The target is the CheW protein from Spirochaetales.

Target sequence: MAEQYLTFDIQNERYGILVSQVEVVLEMLPITRVPNSAPSILGVINHRGSVVPVLDLRPIFGITVQDTIMGTSIIIAEMKYANEEVPLGILADQVYEVISIPDEDIEAQPSIGKTIKESFISGIAKVQDQFVILFSLERILNVILKDQLILK

Starting antibody Fv, with VH and VL each numbered sequentially: VH: QVQLVQSGAEVRKPGASVTVSCKTSGYNILKYLMVWVRQAPGQGLEWMGVIIPKFGFEYFAQKFKGRVTLTRDTSTSTVFMELSSLRSDDTAIYYCARDYLGDDGSSSEQGMDFWGQGTLVTVSS VL: DIVMTQSPLSLPVTPGEAASISCRSSQSVLDDYGYNYLDWYLQKPGQSPQLLIYLASNRFTGVPHRFSGSGSGTEFTLKISRVEAEDVGVYYCMQREGTPTFGQGTKVEIK

This is the structural model for those sequences.
Amino acid sequence: MAEQYLTFDIQNERYGILVSQVEVVLEMLPITRVPNSAPSILGVINHRGSVVPVLDLRPIFGITVQDTIMGTSIIIAEMKYANEEVPLGILADQVYEVISIPDEDIEAQPSIGKTIKESFISGIAKVQDQFVILFSLERILNVILKDQLILK
Amino acid sequence: QVQLVQSGAEVRKPGASVTVSCKTSGYNILKYLMVWVRQAPGQGLEWMGVIIPKFGFEYFAQKFKGRVTLTRDTSTSTVFMELSSLRSDDTAIYYCARDYLGDDGSSSEQGMDFWGQGTLVTVSS
Amino acid sequence: DIVMTQSPLSLPVTPGEAASISCRSSQSVLDDYGYNYLDWYLQKPGQSPQLLIYLASNRFTGVPHRFSGSGSGTEFTLKISRVEAEDVGVYYCMQREGTPTFGQGTKVEIK
């Protein structure tokens, strides 16, 4: 069995999410900031007439916001959370082509990790001599946004 | 013909709570944010917080966390601001304001484009 | 919180005269992507505030071209090329890079 992943960089690390969850990749645009939210919640944008939260995952992954210019793209994903479809934007430095990763090439990660970062990782794969860190949007929502997300 | 019509003036004693309503018409509240701003007599503007009506998420300036609750009723297109544990320095005009996020593909977000008429809340002993 | 400091706080003007209002932030409101999260509002006497300029330099729809905004980072300016009687009121800058905060206001009035 193989799943298809959209891969992207954050601060020279390669990540992947299931392409079935990706709606579109947008070029960077102004974000309406929201104050005093969880560290990874940057703000909101309008996408197709809908209000979409935008995440900056660098704090979750232990990446210090640096002097590099980054965030050329916003990945718009949709996932199910508490039986609702939740649209979400993810900042990325660069987005790559969709790739197919066989399940046997993925080292699975437990949902309960020892660090916050490990809790979000669903697996790690080696693709063309590069490690790709696969994460779960649902785990991110469950840990980071549960107090900020009103699910009704 | 976007309109934001707020509830009428209120008088309260210290320690009480107050709720100000902001009824919208001429647009879909699920597609925008609603900001609350206040202005004490003879003073400048003070940003209080914002609700995202689509999700019901609330975000506040640190000064107001724990005392302000923002809610909405999507069936009546109305947003509510409740301020609790009132003090005399909470006497102010309270405004609701729509935050325009722009249109996808053609315009950028632009800030608070429509404002309610303001609601005077007076806190006196 | 980011502190916004306006100058002058009071600006008497003669109609037809140019006016300039300065706004300084205690830290940069320029993000990593080149956007300056700084808006300008006008509150006319007895009215609710109205948006004039967003993201430092963009005029909101219907705002006369005599209004222009400029600046970046920590220093911003609103200019009115020829003040008209209807321009009287209090002008506020506001940043929204962090928790939104307003400047103290600049009262513009006809002398």
């Amino acid at each position: 069995m193989a799943e298809q992943y959209l891969t992207f960089d954050i601060q020279n690390e390669r990540y992947g999410i299931l392409v079935s969850q990706v709606e579109v990749v947008l070029e960077m645009l102004p974000i309406t900031r929201v104050p005093n939210s969880a560290p990874s919640i940057l703000g909101v944008i309008n996408h197709r007439g809908s209000v979409v939260p935008v995440l900056d995952l660098r704090p979750i992954f232990g990446i210090t916001v640096q002097d590099t210019i980054m965030g050329t793209s916003i990945i718009i994903a949709e996932m199910k959370y508490a039986n609702e479809e939740v649209p979400l934007g993810i900042l990325a430095d660069q987005v790559y082509e969709v790739i197919s990763i066989p399940d046997e090439d993925i080292e699975a990660q437990p949902s309960i990790g020892k660090t916050i970062k490990e809790s979000f990782i669903s697996g790690i794969a080696k693709v063309q001599d590069q490690f790709v860190i696969l994460f779960s949007l649902e785990r991110i929502l469950n840990v980071i946004l549960k107090d900020q997300l009103i699910l009704k | 013909q976007v309109q934001l019509v707020q509830s009428g003036a209120e008088v309260r004693k210290p320690g009480a709570s107050v709720t100000v309503s902001c009824k919208t018409s001429g647009y879909n509240i699920l597609k925008y944010l609603m900001v609350w701003v206040r202005q004490a007599p003879g003073q400048g503007l003070e940003w209080m917080g914002v609700i995202i009506p689509k999700f019901g998420f609330e975000y506040f300036a640190q000064k107001f966390k724990g005392r302000v609750t923002l809610t909405r009723d999507t069936s009546t297109s109305t947003v509510f601001m409740e301020l609790s544990s009132l003090r005399s320095d909470d006497t102010a005009i309270y405004y609701c304001a729509r935050d325009y996020l722009g249109d996808d593909g053609s315009s950028s977000e632009q800030g608070m484009d429509f404002w309610g008429q303001g609601t005077l809340v007076t806190v006196s002993s | 919180d980011i502190v916004m400091t306006q100058s002058p706080l009071s600006l008497p003007v003669t109609p037809g005269e140019a006016a300039s209002i300065s706004c300084r932030s205690s830290q940069s409101v320029l993000d990593d992507y080149g956007y300056n999260y700084l808006d300008w509002y006008l509150q006319k006497p007895g009215q609710s505030p109205q948006l004039l300029i967003y993201l430092a330099s963009n005029r909101f729809t219907g705002v006369p071209h005599r209004f222009s905004g400029s600046g970046s980072g920590t220093e911003f300016t609103l200019k009115i090329s020829r003040v008209e009687a209807e321009d009287v009121g209090v002008y506020y800058c506001m940043q929204r890079e962090g928790t939104p905060t307003f400047g103290q206001g600049t009262k513009v009035e006809i002398k």

All structures and outcomes here are model predictions, not laboratory measurements.

## Candidate 1

With the starting design as the reference, what do VH F57L and VH D104N do?

Predicted affinity is far lower, and the reference stays. In CDR-H2, F57 rests against target Q148 and L149, while D104 in CDR-H3 meets target H47. The mutations remove a ring and a charge, but the candidate cannot be placed reliably, so the cause is unclear.

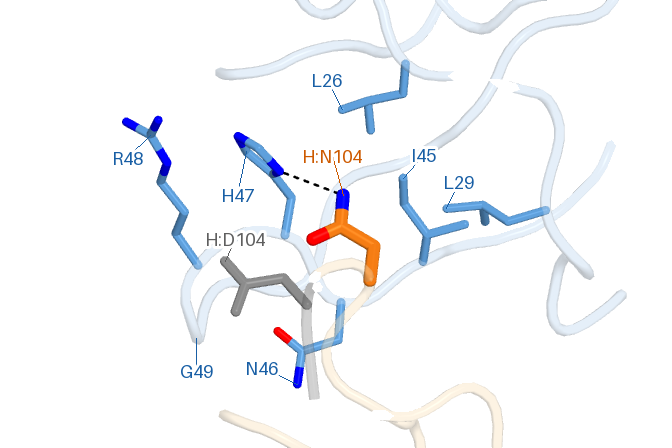
VH D104N near target N46, H47 and R48, with the old side chain gray, the new one orange and target residues blue. Each close-up shows one of several predicted models, with close polar atoms joined by dashes; only those that persist from model to model count as bonds in the text.

## Candidate 2

How does VH Y32W fare alongside VL Y33E?

The pair is predicted to be very damaging and is dropped. VH Y32 only grazes target V51, whereas VL Y33 in CDR-L1 lies against target M28 and G71. A carboxylate may be a poor substitute for a ring beside methionine, though no dependable pose confirms this.

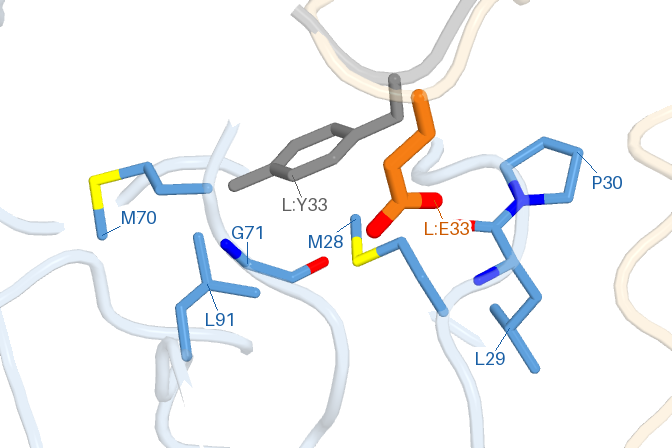
VL Y33E laid onto the earlier design's pose, near target M28, G71 and L91.

## Candidate 3

What follows from VH G56D with VL Y35H?

They are predicted to be harmless, and the reference is unchanged. VH D56 reaches target K152, where glycine had no lasting contact. VL H35 covers target L29 and P30 as tyrosine did, suggesting that a smaller ring can serve. Nearby, target V34 trades VH Y59 for VH I52 and F57.

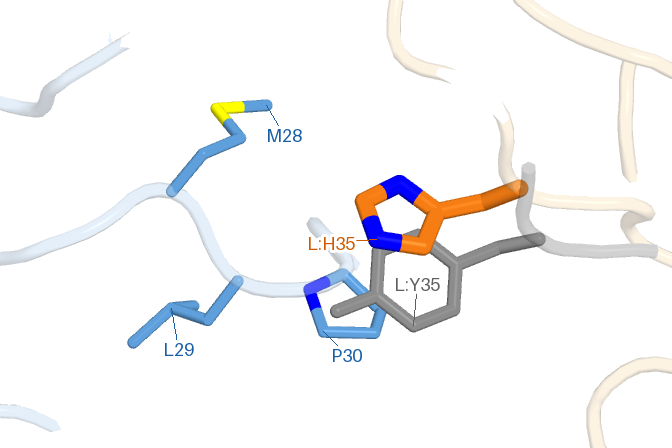
VL Y35H beside target M28, L29 and P30.

## Candidate 4

What is the effect of VL D32F and VL T99I?

This candidate is far inferior by the score and is discarded. VL D32 lies at the fringe of target R58, V65 and I69, and VL T99 in CDR-L3 sits against target P35. Both polar residues become hydrophobic, but with the pose uncertain, neither can be singled out.

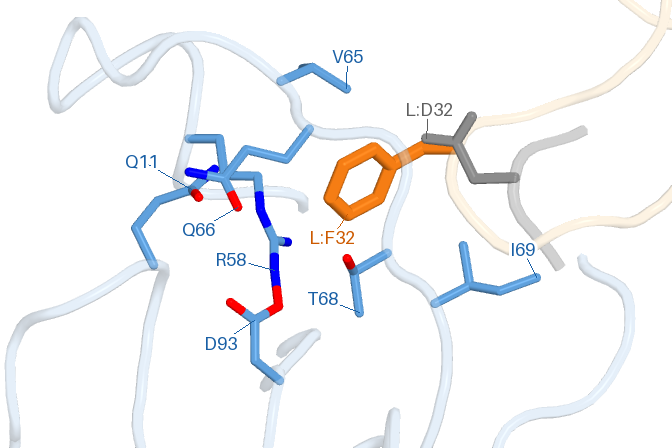
VL D32F near target R58, V65 and I69.

## Candidate 5

How do VH D103Y and VL Y33N compare with the reference?

Predicted affinity is much lower, so neither is kept. VH D103 brushes target N46, and tyrosine adds considerable bulk there. Asparagine removes the VL ring from target M28 and G71. Either could matter, and the model finds no convincing placement.

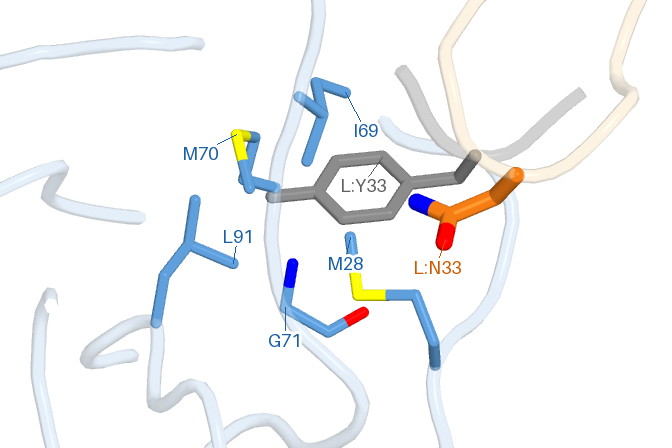
VL Y33N near target M28, G71 and L91.

## Candidate 6

What happens with VH F57K and VH D104P?

Predicted affinity is higher, and this becomes the reference. VH K57 loses phenylalanine's contact with target L149 but stays against Q148 and hydrogen-bonds to its backbone. VH P104 leaves target H47 for L29. Lysine can donate a hydrogen bond where leucine in candidate 1 could not, and nonpolar proline may suit L29 better than aspartate or asparagine. Their separate contributions are unknown.

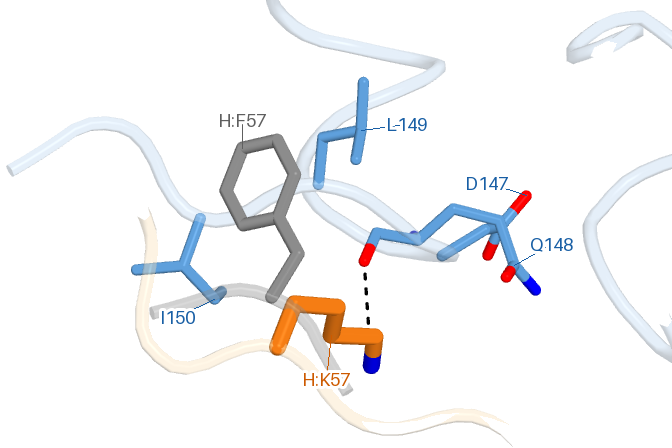
VH F57K beside target D147, Q148 and L149.

## Candidate 7

What comes of VH G102I with VH D103T?

They are predicted to be severely harmful and are left behind. VH I102 keeps a backbone hydrogen bond to target N46 and adds packing on L29, P30 and I45. VH T103 bonds to N46, which aspartate only skimmed. However, VH L101 loses target V44, and VH K54 loses its bond to the V51 backbone. The branched side chains may distort the loop, although the contacts hardly explain so large a drop.

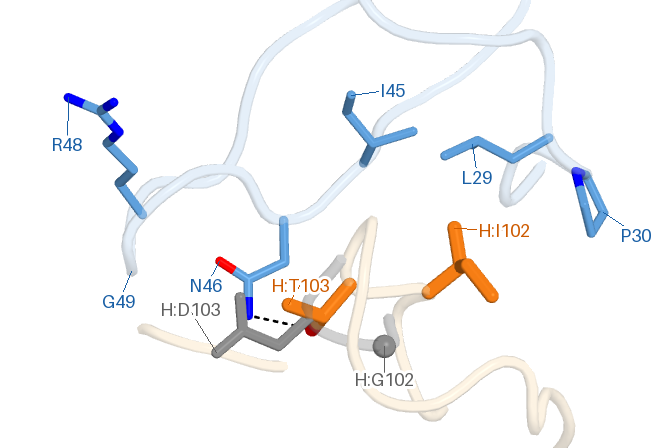
VH G102I and D103T among target L29, P30, I45 and N46.

## Candidate 8

Where do VH G102L and VL Y33L leave the design?

It is far inferior by the score, and candidate 6 remains the reference. There, VL Y33 lies against target M28, G71 and L91 and hydrogen-bonds to R58, which leucine's side chain cannot do. Leucine may also crowd VH 102, where glycine's backbone bonds to target N46. No trustworthy pose distinguishes these explanations.

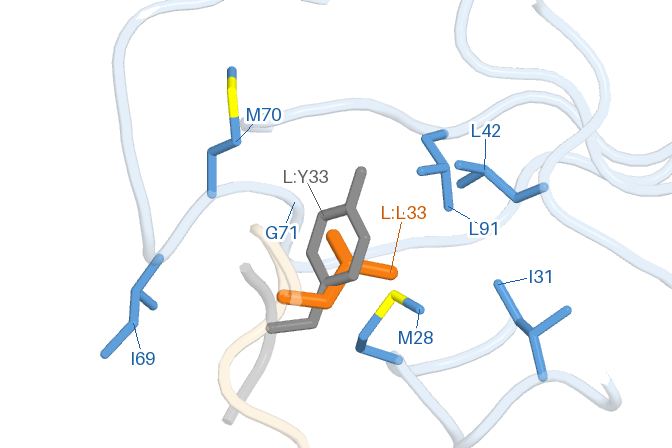
VL Y33L near target M28, G71 and L91.

## Candidate 9

What do VH P104A and VL Y35F bring?

The combination is predicted to be advantageous and becomes the reference. VH A104 retains target L29, adds I45 and forms a backbone-to-backbone hydrogen bond with N46, plausibly because alanine has the backbone NH that proline lacks. VH L101 also gains a backbone bond to N46. VL F35 gives up tyrosine's bond to the target M28 backbone but packs against M28, L29 and P30, a nonpolar stretch that seems not to need the hydroxyl.

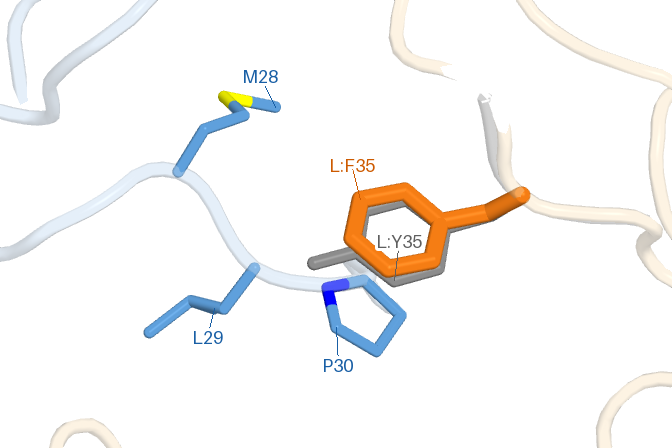
VL Y35F against target M28, L29 and P30.

## Candidate 10

What results from VL D32T with VL Y33W?

Predicted affinity is about the same, so the reference holds. VL T32 forfeits aspartate's salt bridge to target R58 and only grazes T68, I69 and M70. VL W33 keeps target M28 and L91, exchanging tyrosine's hydrogen bond to R58 for one to the G71 backbone. Retaining an aromatic ring may matter more here than holding R58.

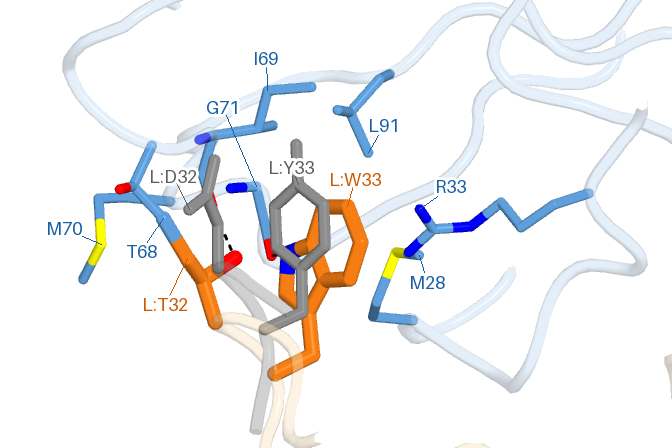
VL Y33W and D32T near target M28, I69, G71 and L91.

## Candidate 11

How does the design respond to VH K31S and VL E97L?

These mutations are predicted to be helpful, giving a new reference. In CDR-H1, K31 merely leaned on target G49, whereas S31 hydrogen-bonds to the G49 backbone and uses its own backbone to bond with N46. A short polar residue may fit this spot more closely. VL L97 loses glutamate's salt bridge to target R33, though VL D31 keeps its own, and VH L101 loses its bond to N46. The contacts point toward serine, but it is not tested alone.

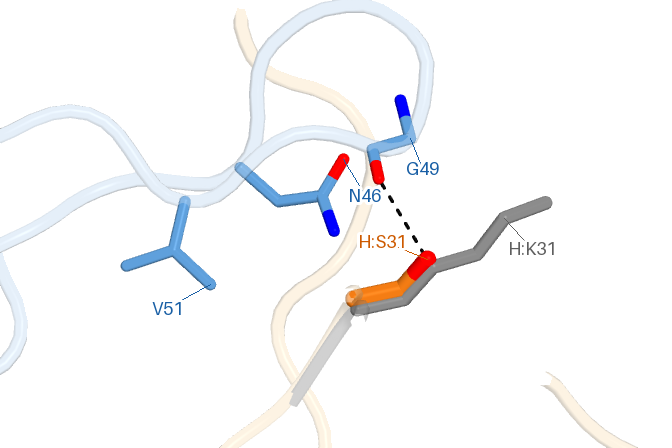
VH K31S beside target N46, G49 and V51.

## Candidate 12

What do VH Y100N and VH G102A change?

They are predicted to be tolerated, without displacing the reference. VH Y100 has no lasting target contact, and asparagine just brushes target T32. Glycine at VH 102 now only skims target N46, while alanine forms a backbone bond with it and touches P30. Alongside the isoleucine and leucine results, this suggests room for a methyl group but perhaps little more.

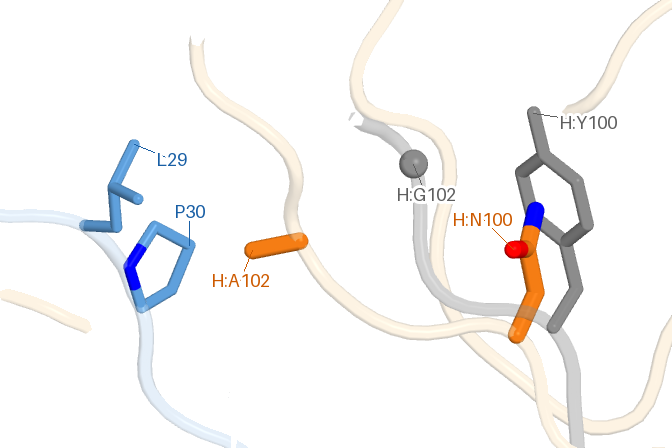
VH G102A and Y100N near target L29 and P30, with the old binder laid onto the new pose.

## Candidate 13

How does VH G56E perform with VL D31Q?

The candidate is inferior by the score and is set aside. VH E56 gains a salt bridge to target K152, where glycine offered nothing steady, but neutral VL Q31 loses the bridge to R33. VH K57 also slips off target Q148, and VL Y33 loses its bond to R58. With VL E97 already gone, removing the remaining acidic partner of R33 is a plausible cause.

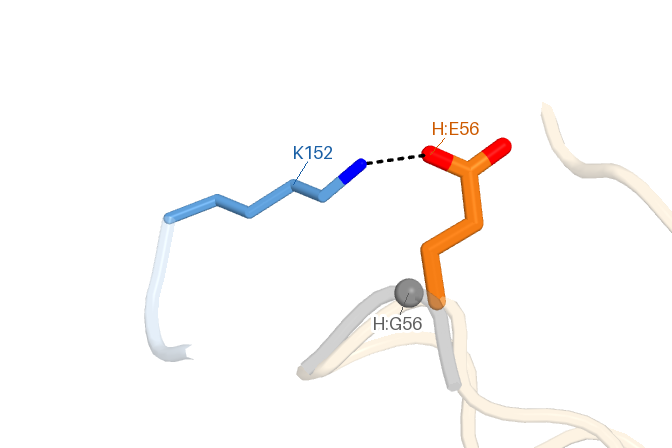
VH G56E beside target K152.

## Candidate 14

What is the outcome of VH K54W and VH G56W?

Predicted affinity is essentially unchanged, and neither is adopted. VH K54 hydrogen-bonds to target S50 and the V51 backbone. Tryptophan instead bonds to the P87 backbone and covers a hydrophobic patch including P53, V86, L141 and I144. VH F55 shifts from target P53 and L149 to Y81 and V86, so gains and losses may cancel. VH W56, like glycine, finds no stable partner.

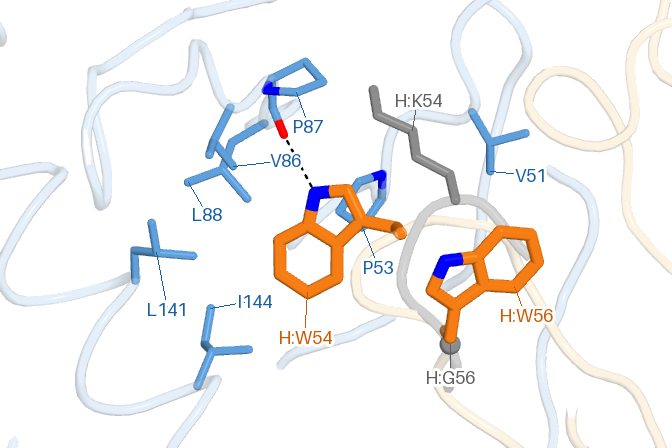
VH K54W and G56W near target P53, V86 and P87, with the old binder laid onto the new pose.

## Candidate 15

How do VH G56A and VH L101F turn out?

Both together are predicted to be harmless, and the reference stands. VH 56 still has no steady hold on the target. VH F101 keeps leucine's contacts with target T32, V44 and N46, extends to I45 and V51, and adds a backbone bond to N46, while VH K57 loses its packing on Q148. Leucine may already cover this strand surface adequately.

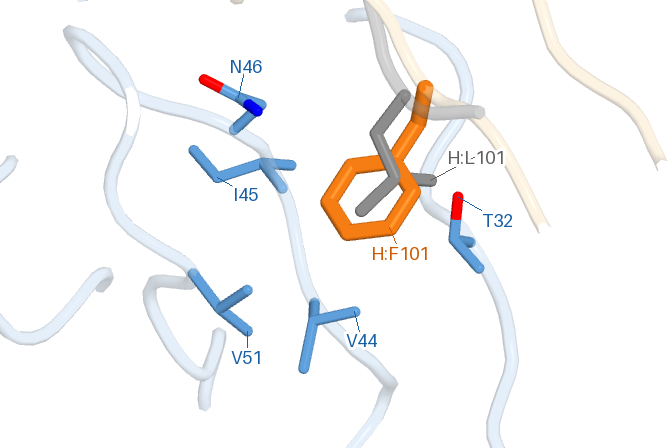
VH L101F against target T32, V44, I45, N46 and V51.

## Candidate 16

What does VH K54Y do together with VL Y33W?

The pair is predicted to be tolerated but is not carried forward. VH Y54 replaces lysine's hydrogen bonds to target S50 and V51 with packing on V51. VL W33 keeps target M28 and L91, spreads onto L42, R58, I69 and T72, and hydrogen-bonds to T72 instead of R58. The broader packing may simply offset the lost polar contacts.

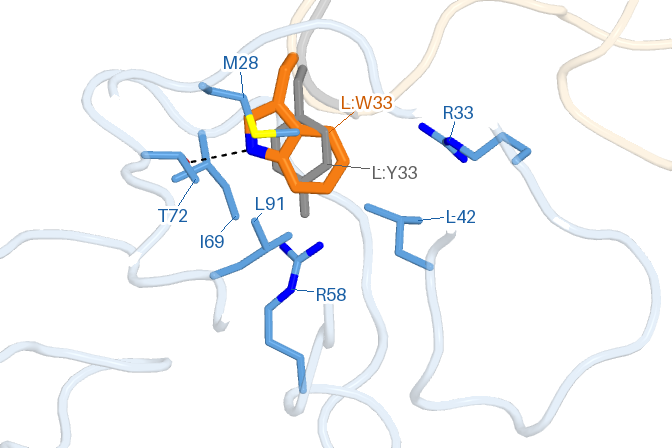
VL Y33W among target M28, L42, R58, T72 and L91.

## What the predictions favor

Candidate 11 is the best design, with far higher predicted affinity than the start and a confidently modelled interface. It carries VH K31S, F57K and D104A, plus VL Y35F and E97L.

Final sequence: VH: QVQLVQSGAEVRKPGASVTVSCKTSGYNILSYLMVWVRQAPGQGLEWMGVIIPKFGKEYFAQKFKGRVTLTRDTSTSTVFMELSSLRSDDTAIYYCARDYLGDAGSSSEQGMDFWGQGTLVTVSS VL: DIVMTQSPLSLPVTPGEAASISCRSSQSVLDDYGFNYLDWYLQKPGQSPQLLIYLASNRFTGVPHRFSGSGSGTEFTLKISRVEAEDVGVYYCMQRLGTPTFGQGTKVEIK

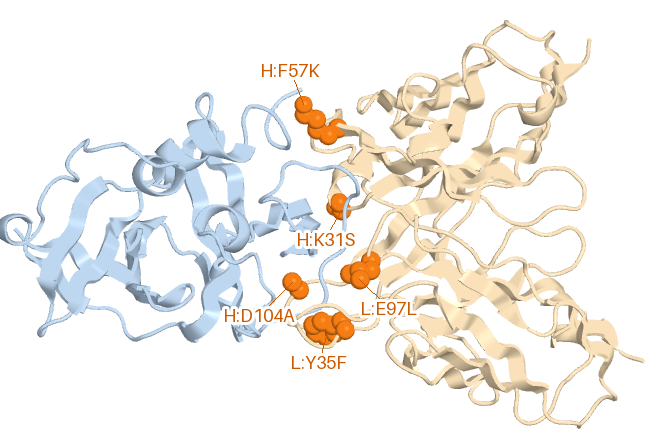
The final complex, with the target pale blue, the binder pale orange and side chains that differ from the start as orange spheres.

Around target N46, the predictions favor small residues that allow backbone hydrogen bonds: serine at VH 31, alanine at VH 104, and glycine or alanine at VH 102. Leucine or phenylalanine at VH 101 covers target V44, and lysine at VH 57 reaches the backbone around D147 and Q148. VH W47, VH Y59 and VL T99 surround target P35.

The target's M28, L29 and P30 stretch appears to want aromatic partners, with phenylalanine at VL 35 and tyrosine or tryptophan at VL 33. Target R33 favors an acidic partner, supplied by VL D31. VH 54 accepts lysine or an aromatic residue, and substitutions at VH 56 bring no evident benefit.

The predictions argue against nonaromatic residues at VL 33, bulk at VH 102, replacing VH D103, pairing hydrophobic replacements at VL 32 and 99, and leaving target R33 without a salt bridge. Because every candidate changes two residues, each single-position preference remains an inference.